The binder in this post covers a patch of loops, short helical stretches and a little strand on a thioredoxin family protein from a Candidatus Woesearchaeota archaeon. The surface includes a closely spaced pair of cysteines, several aromatic rings, and a mix of aliphatic and polar side chains.

The target's sequence is: MRWEIIIGLMLMAGCTTTAGTVDSEKKSPAREDSFGLPIKNPTVDKLEILHFHATNQCYSCITVGKYAEETVNTYFADEVKSGRIVFAHVNGELPENSELVRRYGATGSSIWLGIYKGEDFEAEQNINVWYKIGDKKDYMDYFKGVIEGKLYG

The starting design, an 86-residue minibinder, is: QSPFDNLEWIVTDVDGRTYRLNLVRISGARFLTLQPVDDPDAVYPAEMVDDPDAYRRIVDALDRGDVDVRVDGDDPRIDVDGITLQ

Predicted starting complex, target first:
Amino acid sequence: MRWEIIIGLMLMAGCTTTAGTVDSEKKSPAREDSFGLPIKNPTVDKLEILHFHATNQCYSCITVGKYAEETVNTYFADEVKSGRIVFAHVNGELPENSELVRRYGATGSSIWLGIYKGEDFEAEQNINVWYKIGDKKDYMDYFKGVIEGKLYG
Amino acid sequence: QSPFDNLEWIVTDVDGRTYRLNLVRISGARFLTLQPVDDPDAVYPAEMVDDPDAYRRIVDALDRGDVDVRVDGDDPRIDVDGITLQ
Repeated sequence: MRWEIIIGLMLMAGCTTTAGTVDSEKKSPAREDSFGLPIKNPTVDKLEILHFHATNQCYSCITVGKYAEETVNTYFADEVKSGRIVFAHVNGELPENSELVRRYGATGSSIWLGIYKGEDFEAEQNINVWYKIGDKKDYMDYFKGVIEGKLYG
Repeated sequence: QSPFDNLEWIVTDVDGRTYRLNLVRISGARFLTLQPVDDPDAVYPAEMVDDPDAYRRIVDALDRGDVDVRVDGDDPRIDVDGITLQ
């Protein structure tokens, strides 16, 4: 059964026909106010939190995903209900997940944040959770802070 | 072989307790973790293995069974081919 496609289809519409003035460096287009100036500190509309994994998982591979899921469900239940946060375990070996794996650039068992700001998407791997896998409270306190920082920082 | 596969060995400490020793490969980094087989909620992370020569020696030695494991409280010590990981 293919659970994974629904996550990728929750992109919010919100395209402007004018990108505004953009620096010569390669950057995501910034939104602009009515005067053509960049909007400072745009709001994150949606956060995807994905645990990429193999079909056969090692114990620590299971644990890293379990603690991330528990963090989300414990501290962000309202955001999950509203769809602002989506959490999923993604088997990166299934052909139906190959586009999602490529979109994130995931390799190996990993925790990723997909950050949506209007039409902009940014994928960010969180490696630091691995240093905390031996202490569930420390992991969950840390990861809660990461999520809060993305949504409310 | 899947790029998501991780390496795992079953190792035994000096007191006869068995552990799953995992080498987790993620983008640009490697972690070595130790989990008691009889307590899946106990995980002992070790230093990141970021030296290719050390990585190869560790994998080769683990495949041969040349490993000593001690866990003192929550503090693991893993000796592999003369390399100490903690």

Every structure and binding outcome here is computed, and none should be read as an experimental finding. Each step makes one or more mutations in the binder and compares the result with the best design so far.

Does changing Thr33 to Arg make binding worse than in the starting design? Yes, it is predicted to be worse. Thr33, on the binder's third strand, hydrogen bonds to the target's Ser60 and rests against Ile133. With arginine there, the binder cannot be placed reliably, perhaps because a long, charged side chain does not fit where a compact one sits. Threonine stays.

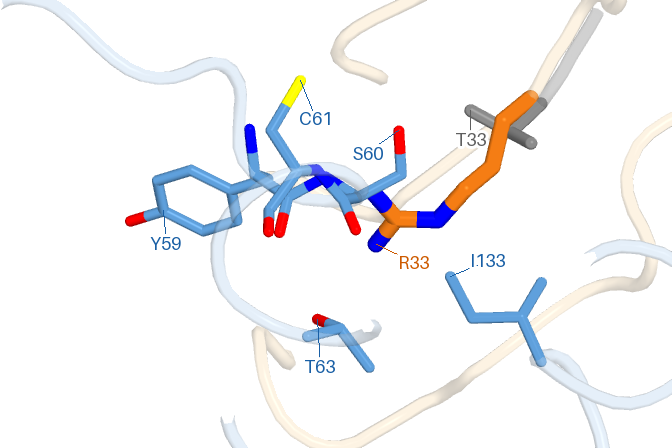
Thr33 to Arg, overlaid on the earlier pose, with the old side chain in gray, the new one in orange, and target residues including Ser60 and Ile133 in blue. Throughout, dashed lines are the polar contacts of just the one model drawn; some don't hold up in repeat predictions, and the text doesn't count them.

Is the variant with Phe4 to Arg and Asp5 to Glu the better binder? No, it is predicted to be worse. Phe4 reaches from a binder loop into a pocket lined by target residues including His53, Ala54, Gly92 and Val101. The binder's Asp5 lies near the target's Glu93, a pairing of like charges that glutamate would preserve. The variant has no dependable structure, and losing the ring is the likelier cause, though the mutations are not separated.

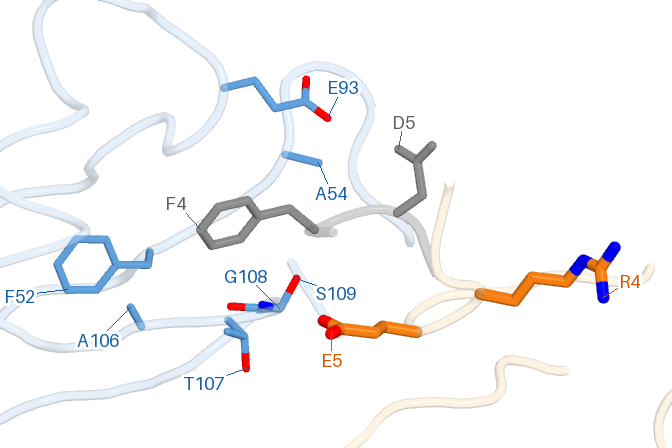
Phe4 to Arg and Asp5 to Glu, overlaid on the earlier pose beside the target's Phe52, Ala54 and Glu93.

Does binding get worse or better with Glu8 to Ile? Worse, the prediction says. Glu8, on the first strand, only grazes the target's Cys58 and Tyr59, yet replacing it leaves the binder's placement uncertain. Such faint contacts do not explain the loss.

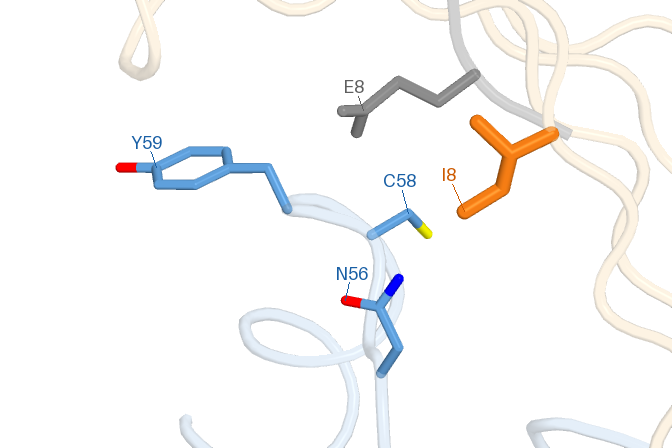
Glu8 to Ile, with the target's Asn56, Cys58 and Tyr59.

Do Ser2 to Gly, Glu8 to Pro and Ile26 to Met together weaken binding? Yes, modelled binding is worse, and no clear arrangement emerges. The loop residue Ser2 hydrogen bonds to the target's Glu93, while Ile26, on the second strand, lies against the target's Ile127 and Trp130. Glycine removes a hydroxyl, proline tends to disrupt strands, and methionine is floppier than isoleucine, so any of them could contribute.

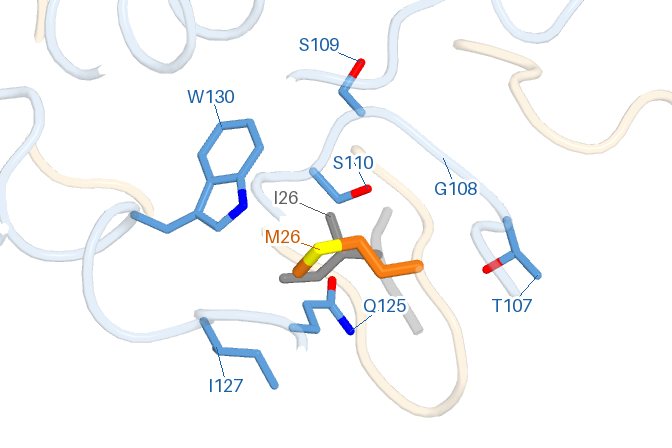
Ile26 to Met, near the target's Gln125, Ile127 and Trp130.

Do Asn22 to Ser and Phe31 to His make a better binder? No, a worse one is predicted. Asn22, on the second strand, touches the target's Cys58, and Phe31, on the third, meets a hydrophobic target patch of Ile127, Trp130 and Tyr131. Serine is shorter and histidine more polar, which might loosen either contact, but the modelled complex is too uncertain to tell. The starting design remains the best so far.

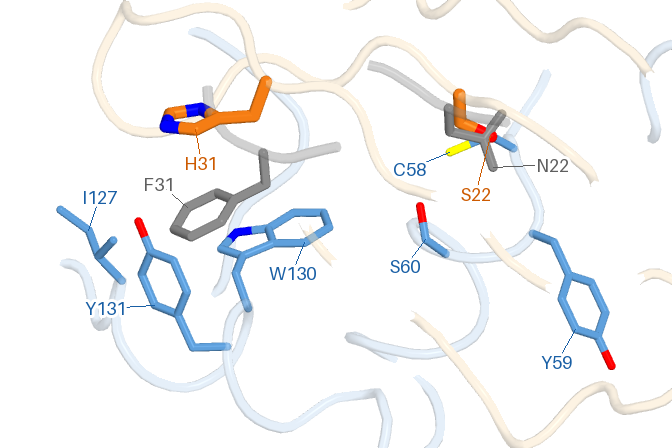
Asn22 to Ser and Phe31 to His, with the target's Cys58, Ile127, Trp130 and Tyr131.

Which way does binding go with Gln35 to Ser? It is predicted to be far better. Gln35, on the third strand, leans on the target's Tyr59 and Ser60 and hydrogen bonds to Thr63 and the Ser60 backbone. Serine keeps only the Tyr59 contact, but the binder shifts. Its Pro3 now meets the target's Thr107, its Val43 reaches Tyr59, and its Ser27 gains a backbone hydrogen bond with the target's Gln125.

A smaller side chain seems to let the whole interface settle, which may be worth more than glutamine's local hydrogen bonds. Ser35 is carried forward.

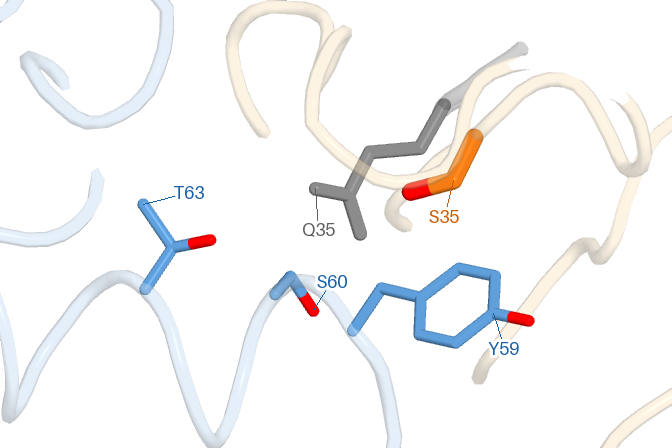
Gln35 to Ser, facing the target's Tyr59, Ser60 and Thr63.

Is the variant with Ser27 to Gln and Met48 to Val worse than the best design so far? Yes, by prediction it is. Loop position 27 keeps its backbone hydrogen bonds with the target's Thr107 and Gln125. On the fourth strand, however, valine loses methionine's contact with the target's Tyr131. The binder shifts, bringing its Ile26 onto the target's Trp130 but parting its Ala46 from that ring and its Val43 from Tyr59. Valine's shorter reach is a plausible cause.

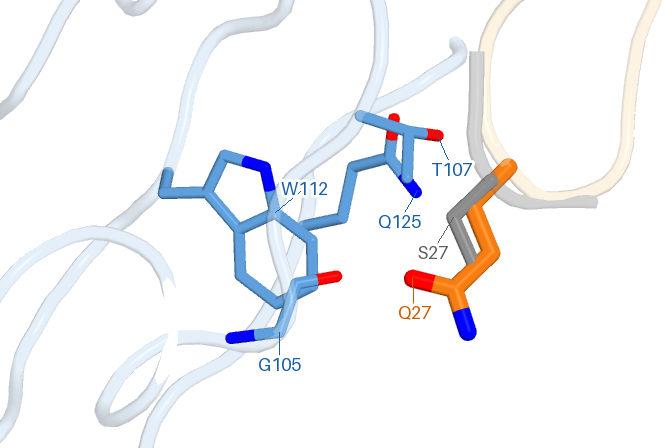
Ser27 to Gln, among the target's Gly105, Thr107, Trp112 and Gln125.

Is the design with Ser35 to Arg and Met48 to Phe predicted to bind better? No, far worse. Ser35 touches the target's Tyr59 and Met48 its Tyr131, and with both enlarged the binder finds no convincing position. Crowding at position 35 would fit the earlier benefit of shrinking it, though a rigid ring at 48 may also interfere.

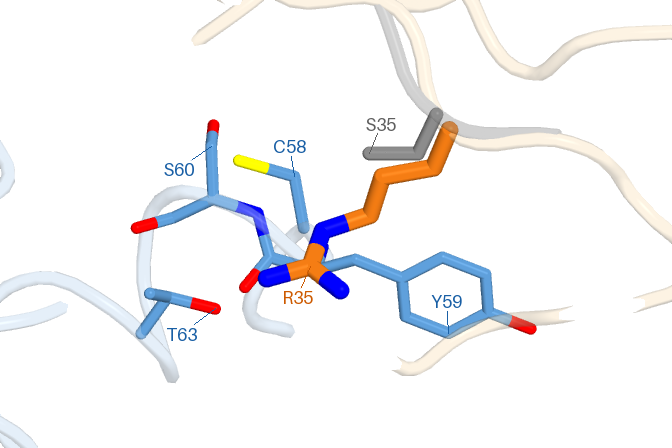
Ser35 to Arg, overlaid on the earlier pose beside the target's Tyr59, Ser60 and Thr63.

Do Arg20 to Tyr and Phe31 to Ala help or hurt binding? They are predicted to help. On the second strand, Tyr20 rests against the target's Tyr59, as arginine does before the change. Ala31 gives up phenylalanine's contacts with the target's Ile127, Trp130 and Tyr131, and the binder moves again. Its Phe4 reaches the target's Phe52, its Val24 meets Cys61, and its Arg25 pairs backbone to backbone with Ser109. In exchange, its Pro3 and Asn6 lose contacts.

Removing bulk may again allow a better fit, although pairing the tyrosines could matter too. Both mutations are kept.

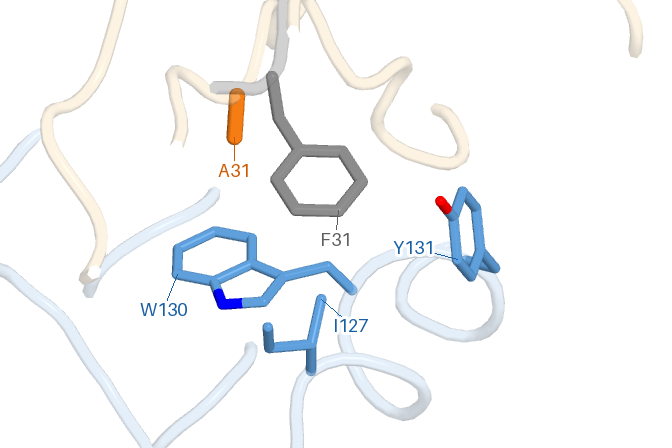
Phe31 to Ala, opposite the target's Ile127, Trp130 and Tyr131.

Does binding suffer with Ile26 to Val, Asp41 to Met and Met48 to Glu? Yes, it is computed to be far worse, with no trustworthy structure. Beforehand, Ile26 touches the target's Trp130, the loop residue Asp41 only brushes the target's Tyr59, and Met48 spans Ile127, Trp130 and Tyr131. Putting a charge against that hydrophobic patch is the leading suspect, since glutamate is costly to strip of water, but it is not tested alone.

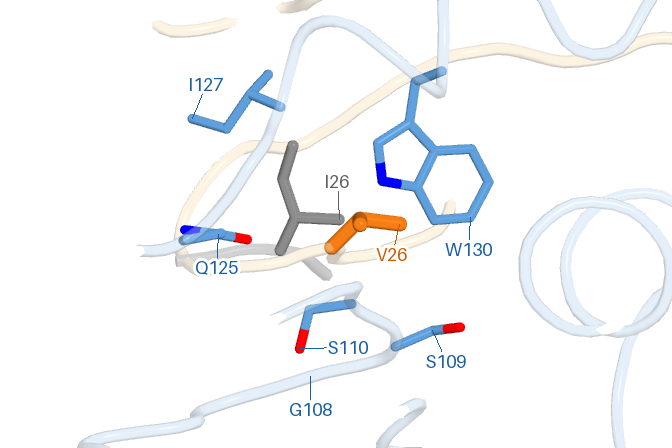
Ile26 to Val, overlaid on the earlier pose near the target's Ile127 and Trp130.

Is a better binder expected from Val24 to Phe, Arg25 to Ile and Pro45 to Tyr? No, a far worse one. On the second strand, position 24 swaps the target's Cys61 for Trp130, and position 25 loses its backbone hydrogen bond with the target's Ser109. In a loop, Tyr45 contacts the target's Trp130 and Tyr131, where proline meets Tyr131 and Gly134.

The binder's Thr33 gains a hydrogen bond to Ser60, but its Val43 leaves Tyr59 and Thr63, and its Ala46 loses a backbone bond with Trp130. The added rings may be prying neighboring contacts apart.

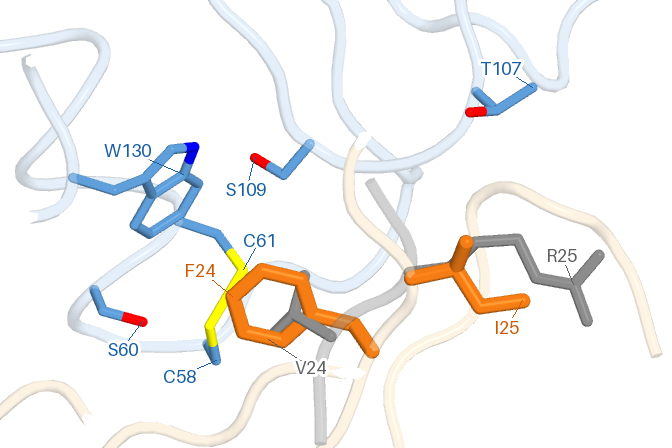
Val24 to Phe and Arg25 to Ile, with the target's Cys61, Thr107, Ser109 and Trp130.

Does binding improve or decline with Pro3 to Met and Tyr44 to Asn? It is predicted to decline. Both positions are in loops, and 44 stays at the fringe of the interface either way. Met3 settles against the target's Val101 and Thr107, where proline only skims the surface. Despite some gains elsewhere, the binder's Phe4 loses Val101 and its Ser2 no longer rests against Glu93. Methionine may be competing with its neighbor for the pocket's rim.

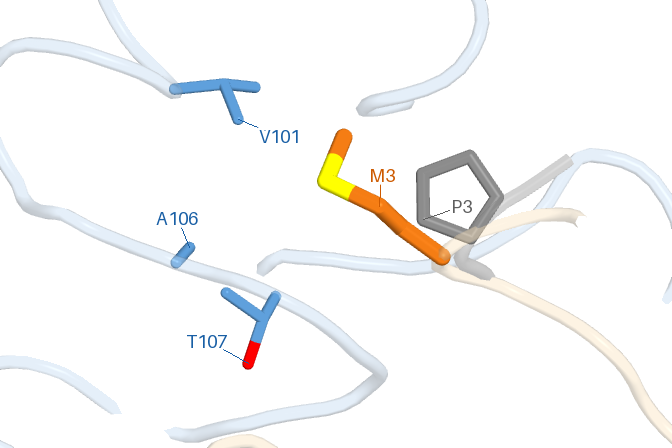
Pro3 to Met, beside the target's Val101, Ala106 and Thr107.

Is the Phe4 to Lys variant worse than the best design so far? Yes, it is predicted to be far worse. The ring sits among the target's Phe52, His53, Ala54, Gly92, Glu93, Val101 and Gly108, and with lysine the binder has no well-defined position. This lone mutation shows how much the site matters. The nearby negative charge of Glu93 apparently cannot make up for the loss of a broad, nonpolar face.

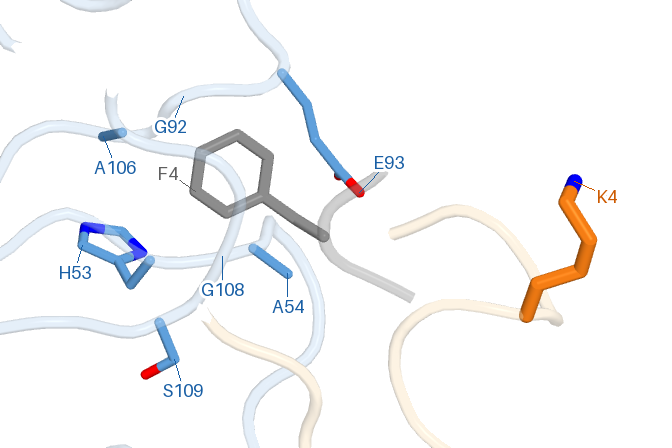
Phe4 to Lys, overlaid on the earlier pose among the target's His53, Ala54, Gly92 and Glu93.

Do Phe4 to Tyr and Pro40 to Trp give the stronger binder? No, predicted binding is far worse, and the complex cannot be modelled with confidence. Tyrosine adds a hydroxyl for which the pocket may have no room. Pro40, in a loop against the target's Tyr59, becomes much bulkier and frees the backbone from proline's constraint. Either mutation could be responsible.

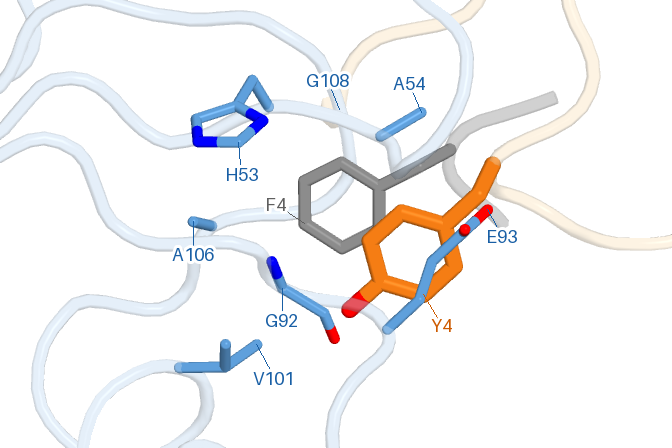
Phe4 to Tyr, overlaid on the earlier pose among the target's His53, Ala54, Glu93 and Val101.

Is binding worse or better with Ser27 to Ala, Glu47 to Trp and Val71 to Ile? Better, according to the prediction. By now Ser27 makes only glancing contact, whereas Ala27 forms backbone hydrogen bonds with the target's Thr107 and Gln125. Serine and glutamine make these bonds in earlier designs, so loop placement probably matters more than the side chain itself. Positions 47 and 71, on the fourth and fifth strands, have no lasting target contact before or after, though indirect effects are possible. All three mutations are carried forward.

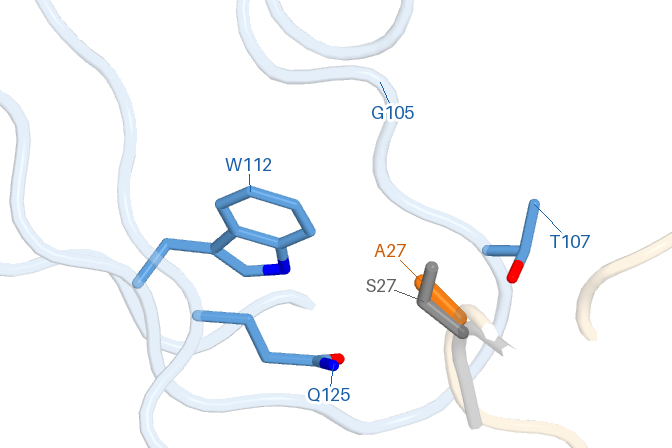
Ser27 to Ala, among the target's Gly105, Thr107, Trp112 and Gln125.

Do Phe4 to Leu, Asn6 to Arg and Arg25 to Lys leave binding worse off? Yes, that is the computed result. Arg6, in a loop, firms up a faint contact with the target's Cys58, and Lys25 restores the backbone bond with the target's Ser109. Leucine, however, touches only Ala54 and Gly108 in the target's pocket. It is hydrophobic but seemingly too small to stand in for the ring, and these mutations are dropped.

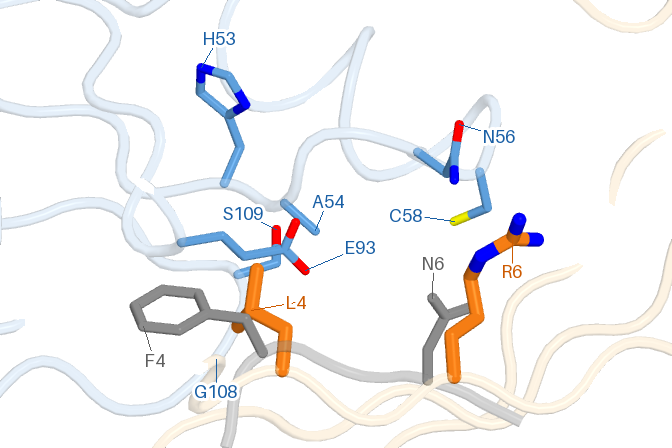
Phe4 to Leu and Asn6 to Arg, with the target's Ala54, Cys58 and Gly108.

The best design overall combines Arg20 to Tyr, Ser27 to Ala, Phe31 to Ala, Gln35 to Ser, Glu47 to Trp and Val71 to Ile, and it is predicted to bind far better than the start.

Its sequence is: QSPFDNLEWIVTDVDGRTYYLNLVRIAGARALTLSPVDDPDAVYPAWMVDDPDAYRRIVDALDRGDVDVRIDGDDPRIDVDGITLQ

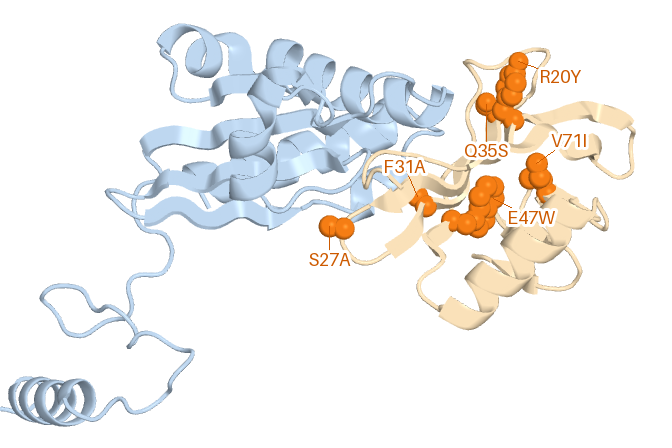
The whole final complex, with the target in pale blue, the binder in pale orange, and side chains that differ from the start as orange spheres.

So what does this target want from a binder? The predictions favor phenylalanine at binder position 4, filling the pocket around the target's Phe52, Ala54 and Val101. They favor hydrophobic side chains with some reach, here Ile26 and Met48, against the target's Ile127, Trp130 and Tyr131. Around the target's Cys58 to Cys61, the preferred design uses Tyr20 and the compact Asn22, Val24, Thr33, Pro40 and Val43, while backbone hydrogen bonds at binder positions 3, 27 and 46 secure other parts of the interface.

The predictions also favor leaving room, clearly with serine at 35 and possibly with alanine at 31. They argue against lysine at 4, arginine at 33 and isoleucine at 8. Less directly, they warn against other replacements for Phe4, a charge or a short side chain at 48, and extra bulk at 24, 35, 40 or 45. On this surface, the favored side chain is often the one that lets its neighbors reach the target.